Side-chain replacements in a minibinder against a Streptomyces helix-turn-helix protein

Target, a Streptomyces helix-turn-helix domain-containing protein (possibly one domain of it): METADKATSASIERMLARLAHRLLELRTERGWTLEELERRTGVSHSTLWRFERGVTIPTTIFLAKVCNAYEYTVSDLFAEVENEETPASSGPVPSSTR

Starting design, a 91-residue minibinder: QSSDSSYNPKGYKRFLQNGEIDEYFLDSLQEQIAASPRAKLIEIVSYLSKEKIEKIRELFRKKLGKASGKEAKEIEKHIAIFEEAVAAANQ

A model of the two together, with the target as the first chain:
Amino acid sequence: METADKATSASIERMLARLAHRLLELRTERGWTLEELERRTGVSHSTLWRFERGVTIPTTIFLAKVCNAYEYTVSDLFAEVENEETPASSGPVPSSTR
Amino acid sequence: QSSDSSYNPKGYKRFLQNGEIDEYFLDSLQEQIAASPRAKLIEIVSYLSKEKIEKIRELFRKKLGKASGKEAKEIEKHIAIFEEAVAAANQ
Repeated sequence: METADKATSASIERMLARLAHRLLELRTERGWTLEELERRTGVSHSTLWRFERGVTIPTTIFLAKVCNAYEYTVSDLFAEVENEETPASSGPVPSSTR
Repeated sequence: QSSDSSYNPKGYKRFLQNGEIDEYFLDSLQEQIAASPRAKLIEIVSYLSKEKIEKIRELFRKKLGKASGKEAKEIEKHIAIFEEAVAAANQ
């Protein structure tokens, strides 16, 4: 049914936005420029910028390269992305506008 | 290169409408000018406010002012293509 497709599409978009933002945070927390991340990953800073802004959707290969530079696993990254919006909590969990 | 990521048109439209235009965006725009068909550039420009178009012009001017020789000529070429897309989007 089309309602299930819309809910799935919205969930995917939220996950992608959180993923992009988390990668931005990981870089800024380390004080790295996009040029420094480029040196560490071999991925151009324009490509990295596009992902951190949600312009492009990463492949697993892209995520593996970036996670390696952060000393993360892809599993660790997605665990953090999925845990930021726990629907059972009404506390100070960061969420989109309410 | 094409295996690293794929285009997210909803995310890019959101950025073009709501995001802040900076030097990193200009670098990305120059790559798109070099690699993308004209119709895609016109679509990108169609989402930009007049204020953001002026900001892009300002950033191009700053980058051109720091450039010389071959780099300056390449930037001038990219500016011409960008302005053609702006004109086409406004008709």

The site had two main parts. The binder's N-terminal segment, including a short strand, ran along target residues G54 to T59 and paired with their backbone. Two binder helices covered the neighbouring surface around target H45, W49, R50 and R53, extending to E13 and E35. All structures and binding outcomes here are computer predictions, not measurements.

Each variant was made from the working design, the best so far, and compared with it. Replacements always refer to the binder.

1. Y12I replaced a first-helix tyrosine that rested against target V55. Predicted affinity was lower. The variant could not be placed confidently on the target, so the cause was unclear, although a nonpolar side chain evidently did not suffice beside this valine.

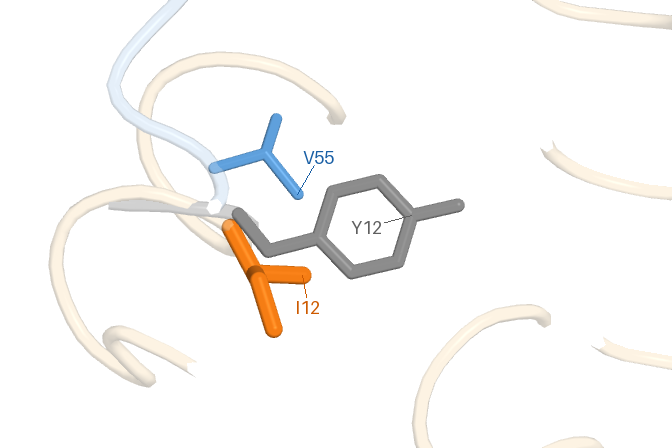
Y12I beside target V55, with the old side chain in gray, the new one in orange and target residues in blue. In every panel, a dashed line is a polar contact in that particular model; the text goes by what most predictions agree on, which may be fewer bonds.

2. S6M+N8M altered the strand and the following loop. S6 paired with the backbone of target I57, while N8 hydrogen-bonded through its side chain to the backbone of target G54, paired with V55 and lay against T56 and I57. The combination was predicted to impair binding, and no reliable pose emerged. Methionine cannot reproduce the amide's hydrogen bonding, which may implicate position 8.

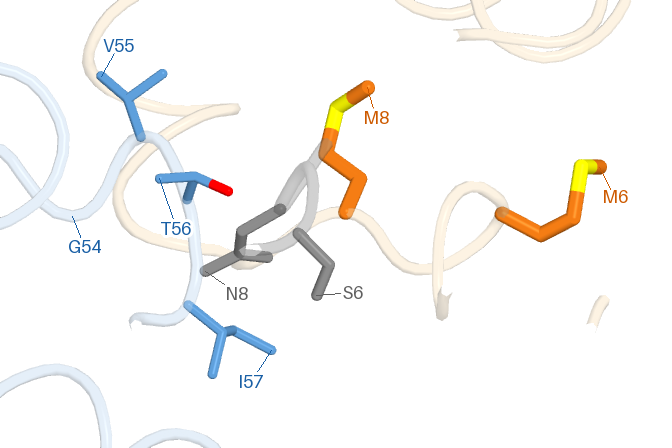
S6M+N8M with target G54, V55, T56 and I57.

3. S5L+F15W enlarged a strand serine that only grazed target T56 to T59 and a first-helix phenylalanine that packed against target W49 and R53. Predicted affinity fell, and the binding arrangement became uncertain. Either larger side chain might have fitted poorly, but their effects could not be separated.

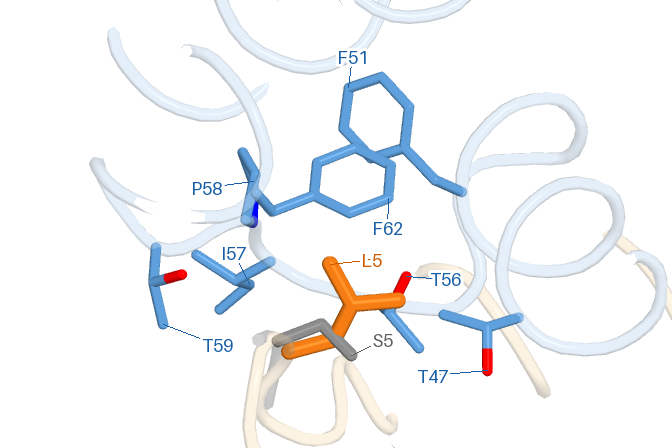
S5L near target T47, F51, T56 to T59 and F62.

4. S6M+F25I changed the serine paired with target I57 and a second-helix phenylalanine lying on target W49. Predicted affinity was about the same, so neither replacement was kept. Both new residues preserved those contacts. Binder S5 gained packing on target T56 and binder D22 reached target W49 and R53, perhaps offsetting lost hydrogen bonds to target G54, S46 and R50. The tolerance of M6 here pointed further to N8M in variant 2.

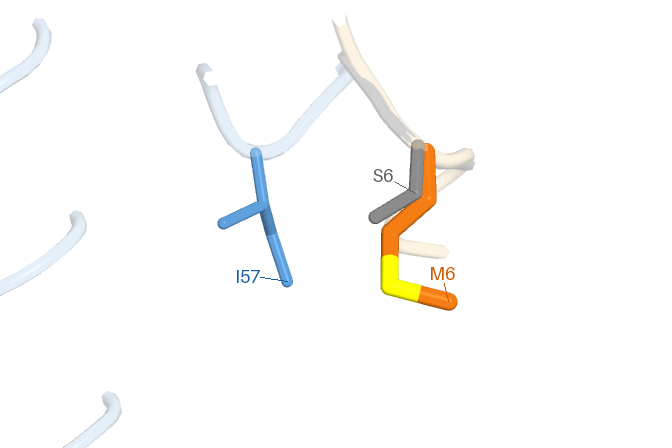
S6M beside target I57.

5. S6G removed the side chain from the residue paired with target I57. This made little difference to predicted binding. Glycine kept the pairing, which uses only backbone atoms and probably explains the tolerance, although binder D4 lost its hydrogen bonds to target T59 and binder N8 its packing on target T56.

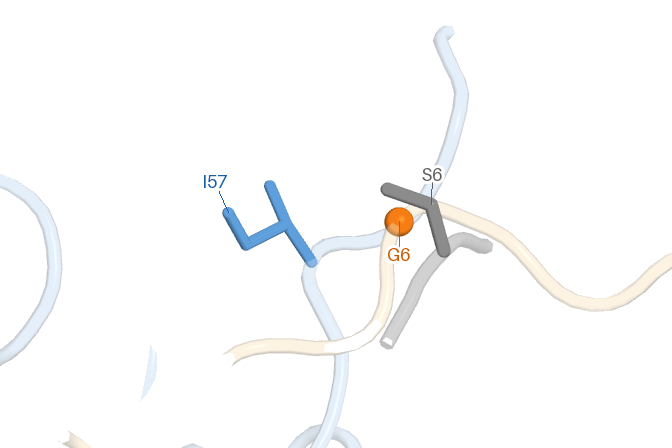
S6G beside target I57.

6. S28H replaced a second-helix serine that contacted target W49 and hydrogen-bonded to R50. It was predicted to improve binding and entered the working design. H28 still lay on target W49, but the bond to R50 disappeared, as did that between binder E31 and target S46. An imidazole ring may cover the tryptophan better than serine does, though the contacts alone did not explain the gain.

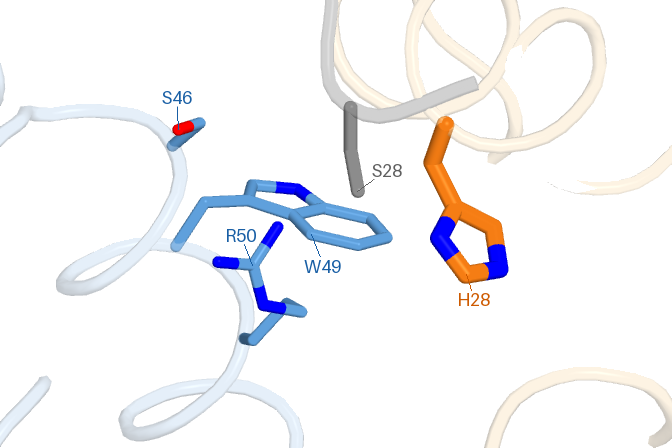
S28H with target S46, W49 and R50.

7. E31R reversed the charge of a second-helix residue that now only brushed target R50. Predicted affinity was essentially unchanged. R31 made no persistent target contact, suggesting that the glutamate had been contributing little in this design.

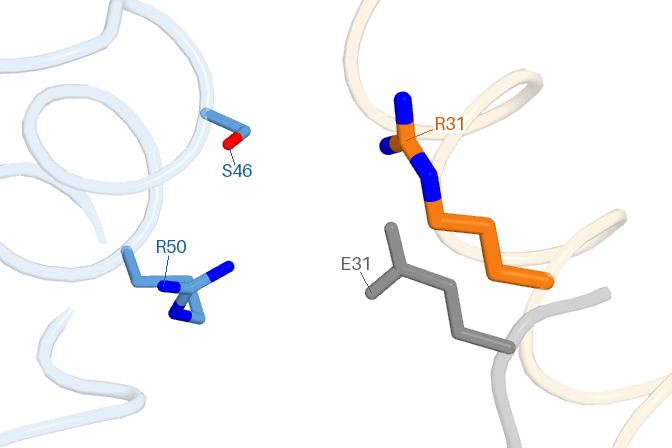
E31R near target S46 and R50.

8. S3H changed an N-terminal loop residue that had no stable target contact in the working design. No appreciable change in binding was predicted. The histidine just reached target T59, probably too peripherally to matter.

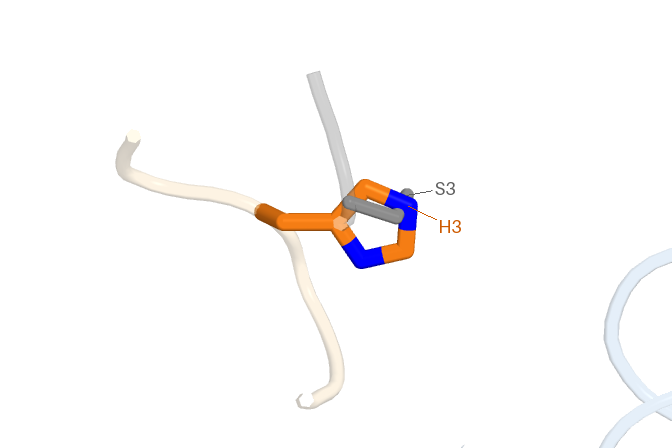
S3H, with no target residue close enough to be drawn.

9. N8F put an aromatic ring in place of the asparagine that engaged target G54 to I57. Predicted affinity was far lower, and the variant had no dependable pose. This single replacement showed the position's sensitivity, likely because a small polar amide can bond to the target's loop backbone where a phenyl ring cannot.

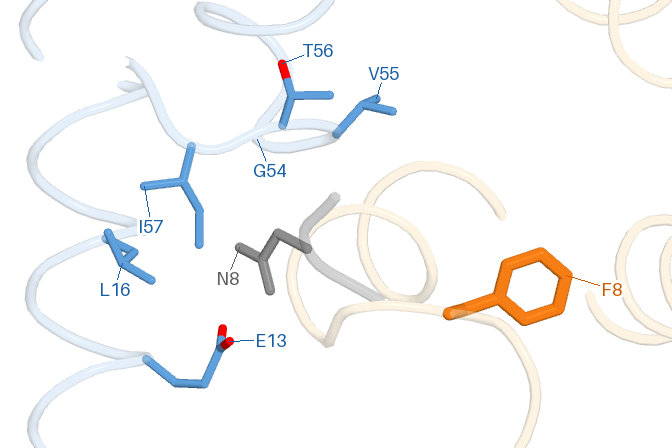
N8F, laid onto the earlier design's pose, with target E13, L16 and G54 to I57.

10. Y12T+E31Q replaced the tyrosine resting on target V55 and the glutamate at the fringe of target R50. Predicted affinity was higher, and both were carried forward. T12 hydrogen-bonded to the backbone of target V55, and Q31 to target S46 and R50. Binder H28 also engaged target R50 and binder S5 packed on target F51, while a salt bridge from binder R14 to target E13 was lost. Threonine is branched like the isoleucine of variant 1 but has a hydroxyl, which may suit the exposed backbone here. Neither replacement could be credited alone.

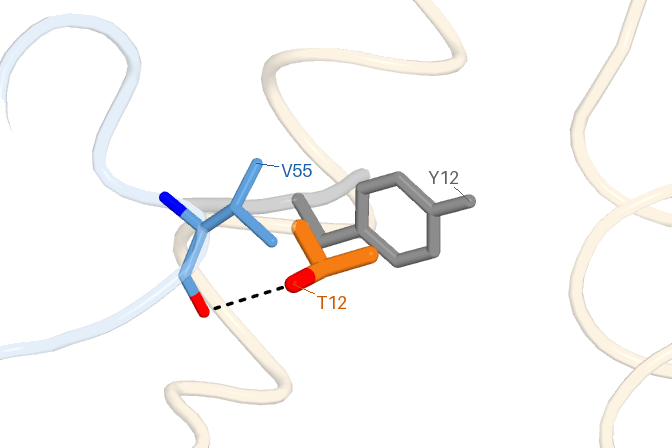
Y12T beside target V55.

11. N8D+F15Y made two conservative replacements, at the asparagine bonded to target G54 and the phenylalanine against target W49 and R53. Together they were predicted to impair binding severely, leaving the pose unresolved. Aspartate matches asparagine in shape but is charged and lacks its hydrogen-bond donor. That may have been decisive, although the added hydroxyl at position 15 could also have contributed.

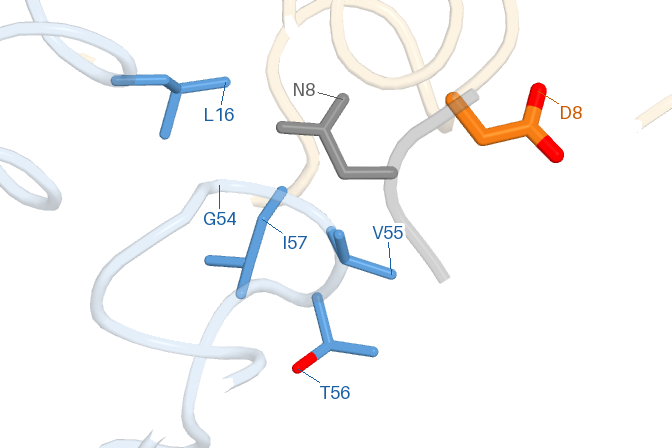
N8D, laid onto the earlier design's pose, with target L16 and G54 to I57.

12. S5I+N8Y changed the serine now packed on target F51 and the asparagine lying along target G54 to I57. Predicted affinity dropped sharply, and no trustworthy complex was obtained. The resemblance to N8F suggested that a ring at position 8 was again the problem, without clearing S5I.

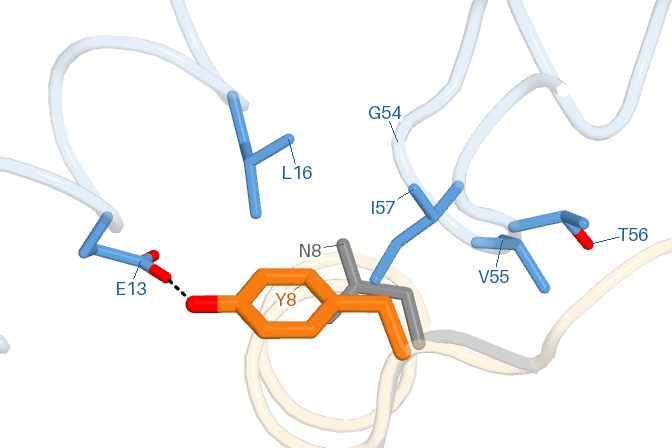
N8Y with target E13, L16 and G54 to I57.

13. Y7T shortened a strand residue that had only marginal contact with target V55 and T56. The predicted loss of affinity was large, and the binder's placement became uncertain. Such light contacts did not account for this. The tyrosine may instead have supported the binder's own structure next to N8.

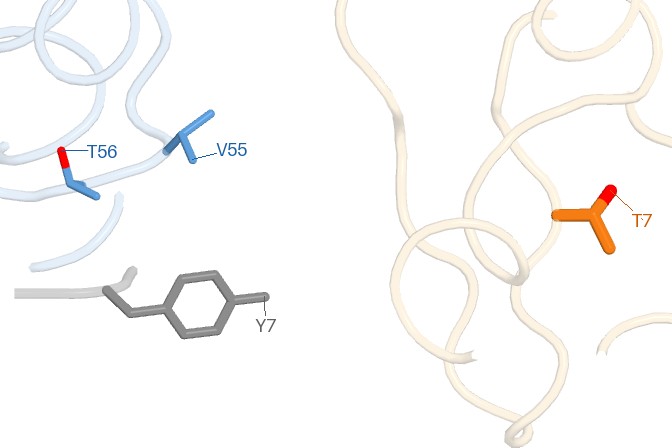
Y7T, laid onto the earlier design's pose, near target V55 and T56.

14. Y24F removed the hydroxyl from a second-helix tyrosine that packed against target L34, E35, H45 and W49 and hydrogen-bonded to E35. This was predicted to impair binding. F24 retained only target L34 and W49, and binder K10 lost its salt bridge to target E13. The hydroxyl probably secured the ring at the polar edge of this patch.

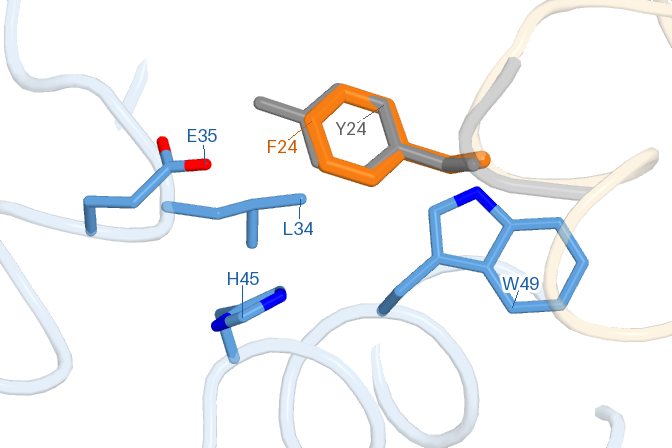
Y24F with target L34, E35, H45 and W49.

15. S5E+S6I changed adjacent strand serines, the first packed on target F51 and the second paired with target I57. Predicted affinity rose, and the pair joined the working design. E5 lay against target T47, F51 and T56, formed a salt bridge with R50 and hydrogen-bonded to T56. I6 kept the backbone pairing and added packing on target T59. Glutamate plausibly suited a site that is both nonpolar and positively charged, and isoleucine generally favors strands, but their shares of the gain were not isolated.

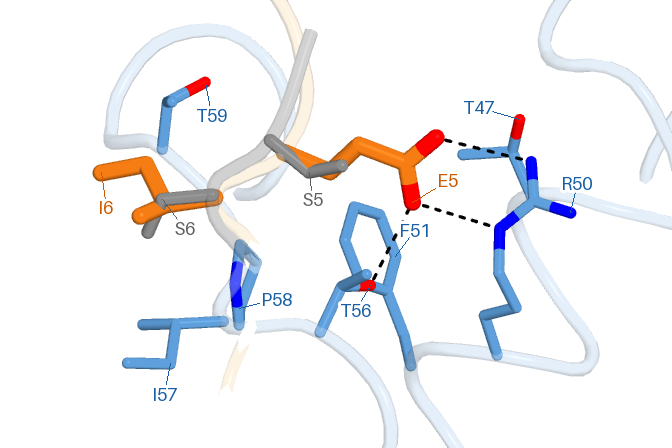
S5E+S6I with target T47, R50, F51 and T56 to T59.

16. T12W+F25V enlarged the threonine bonded to the backbone of target V55 and shrank the phenylalanine on target W49. Much weaker binding was predicted. W12 packed on target V55 without the hydrogen bond, and binder V25 still touched target W49. Binder H28 gained contact with target V55, but binder E5 lost target T47, and the bonds from binder N8 and Q31 to target G54 and S46 disappeared. Either change in bulk may have shifted the helices on the target.

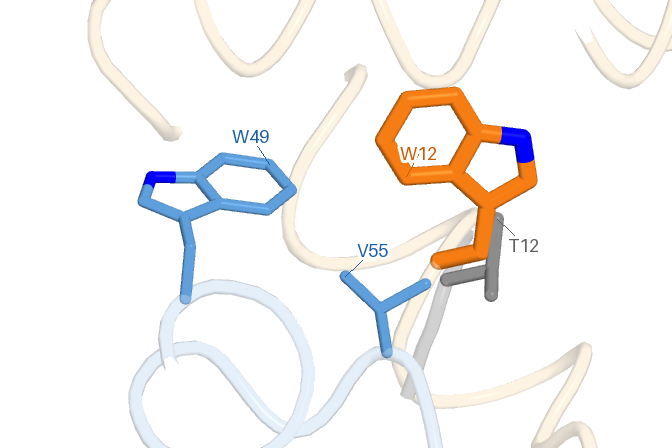
T12W with target W49 and V55.

17. G11A added a methyl group to a first-helix glycine in slight contact with target E13, R53 and G54. Predicted affinity was much lower. A11 grazed only target G54. Binder T12 gained packing on target V55, but binder N8 lost its bond to target G54 and binder E5 its contact with target T47. The helix probably approached the target loop too closely to leave room for a side chain.

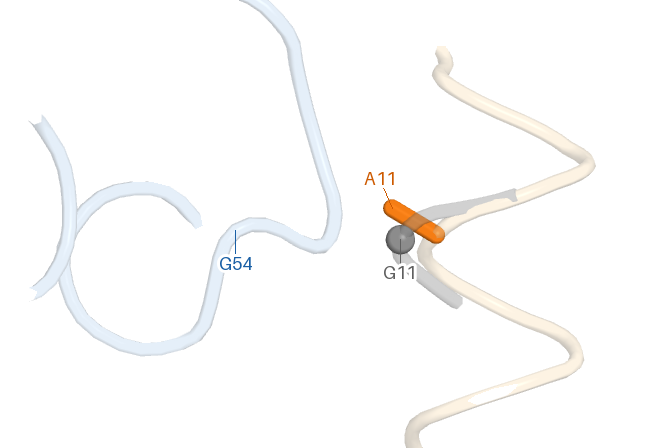
G11A beside target G54.

18. D4V replaced a loop aspartate that hydrogen-bonded through its backbone to target T59, packed on F62 and formed a salt bridge with K65. Predicted affinity stayed about level, and the replacement was not adopted. V4 only skimmed target T59 and F62, so the lost contacts apparently added little, perhaps because they lay near a flexible terminus.

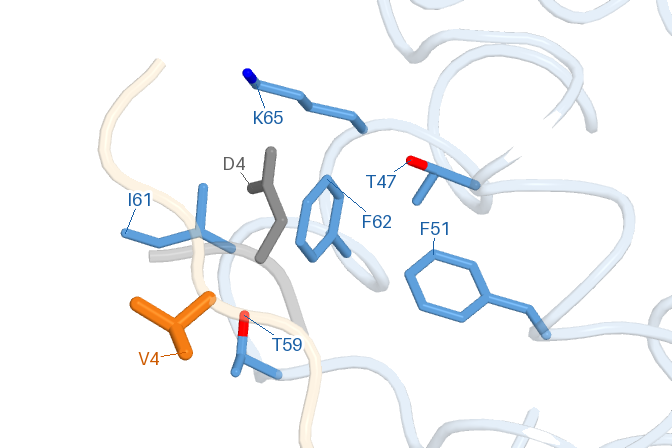
D4V with target T59, I61, F62 and K65.

The best design overall was variant 15, carrying S5E+S6I+Y12T+S28H+E31Q. Its predicted binding was far better than that of the starting design, and its interface was modelled with confidence.

Final design: QSSDEIYNPKGTKRFLQNGEIDEYFLDHLQQQIAASPRAKLIEIVSYLSKEKIEKIRELFRKKLGKASGKEAKEIEKHIAIFEEAVAAANQ

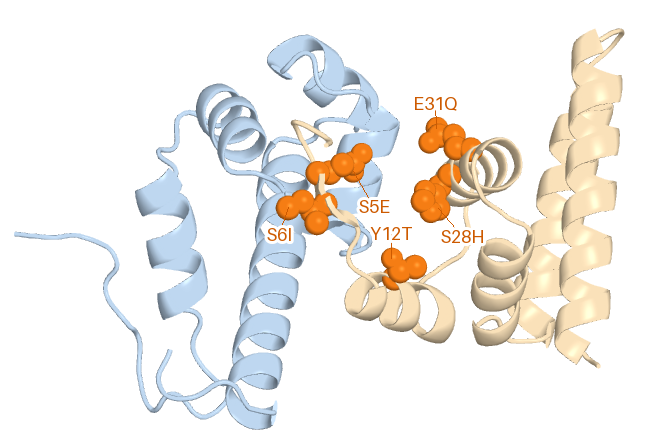
The final complex, with the target in pale blue, the binder in pale orange and side chains that differ from the start as orange spheres.

Overall, the predictions favored a binder that paired with the target's backbone along V55 to T59 and approached its G54 loop closely. That meant asparagine at binder position 8, glycine at 11 and tyrosine at 7, despite the last two having little direct contact. Position 6 tolerated varied side chains. The best design combined isoleucine there with glutamate at 5, reaching target F51 and R50, and a small hydroxyl-bearing threonine at 12 for the backbone of target V55.

On the helical surface, the predictions favored rings around target W49, supplied by binder F15, Y24, F25 and H28. The evidence was clearest for histidine at 28 and for tyrosine at 24, whose hydroxyl met target E35. Glutamine at 31 provided a polar partner for target S46 and R50, while the replacements at positions 3 and 4 mattered little. The changes to avoid were replacing N8, adding a side chain at 11, shortening Y7 to threonine, removing the Y24 hydroxyl and placing isoleucine at 12. Tryptophan at 12 and larger rings at 15 were also suspect, although they were tested only alongside other replacements.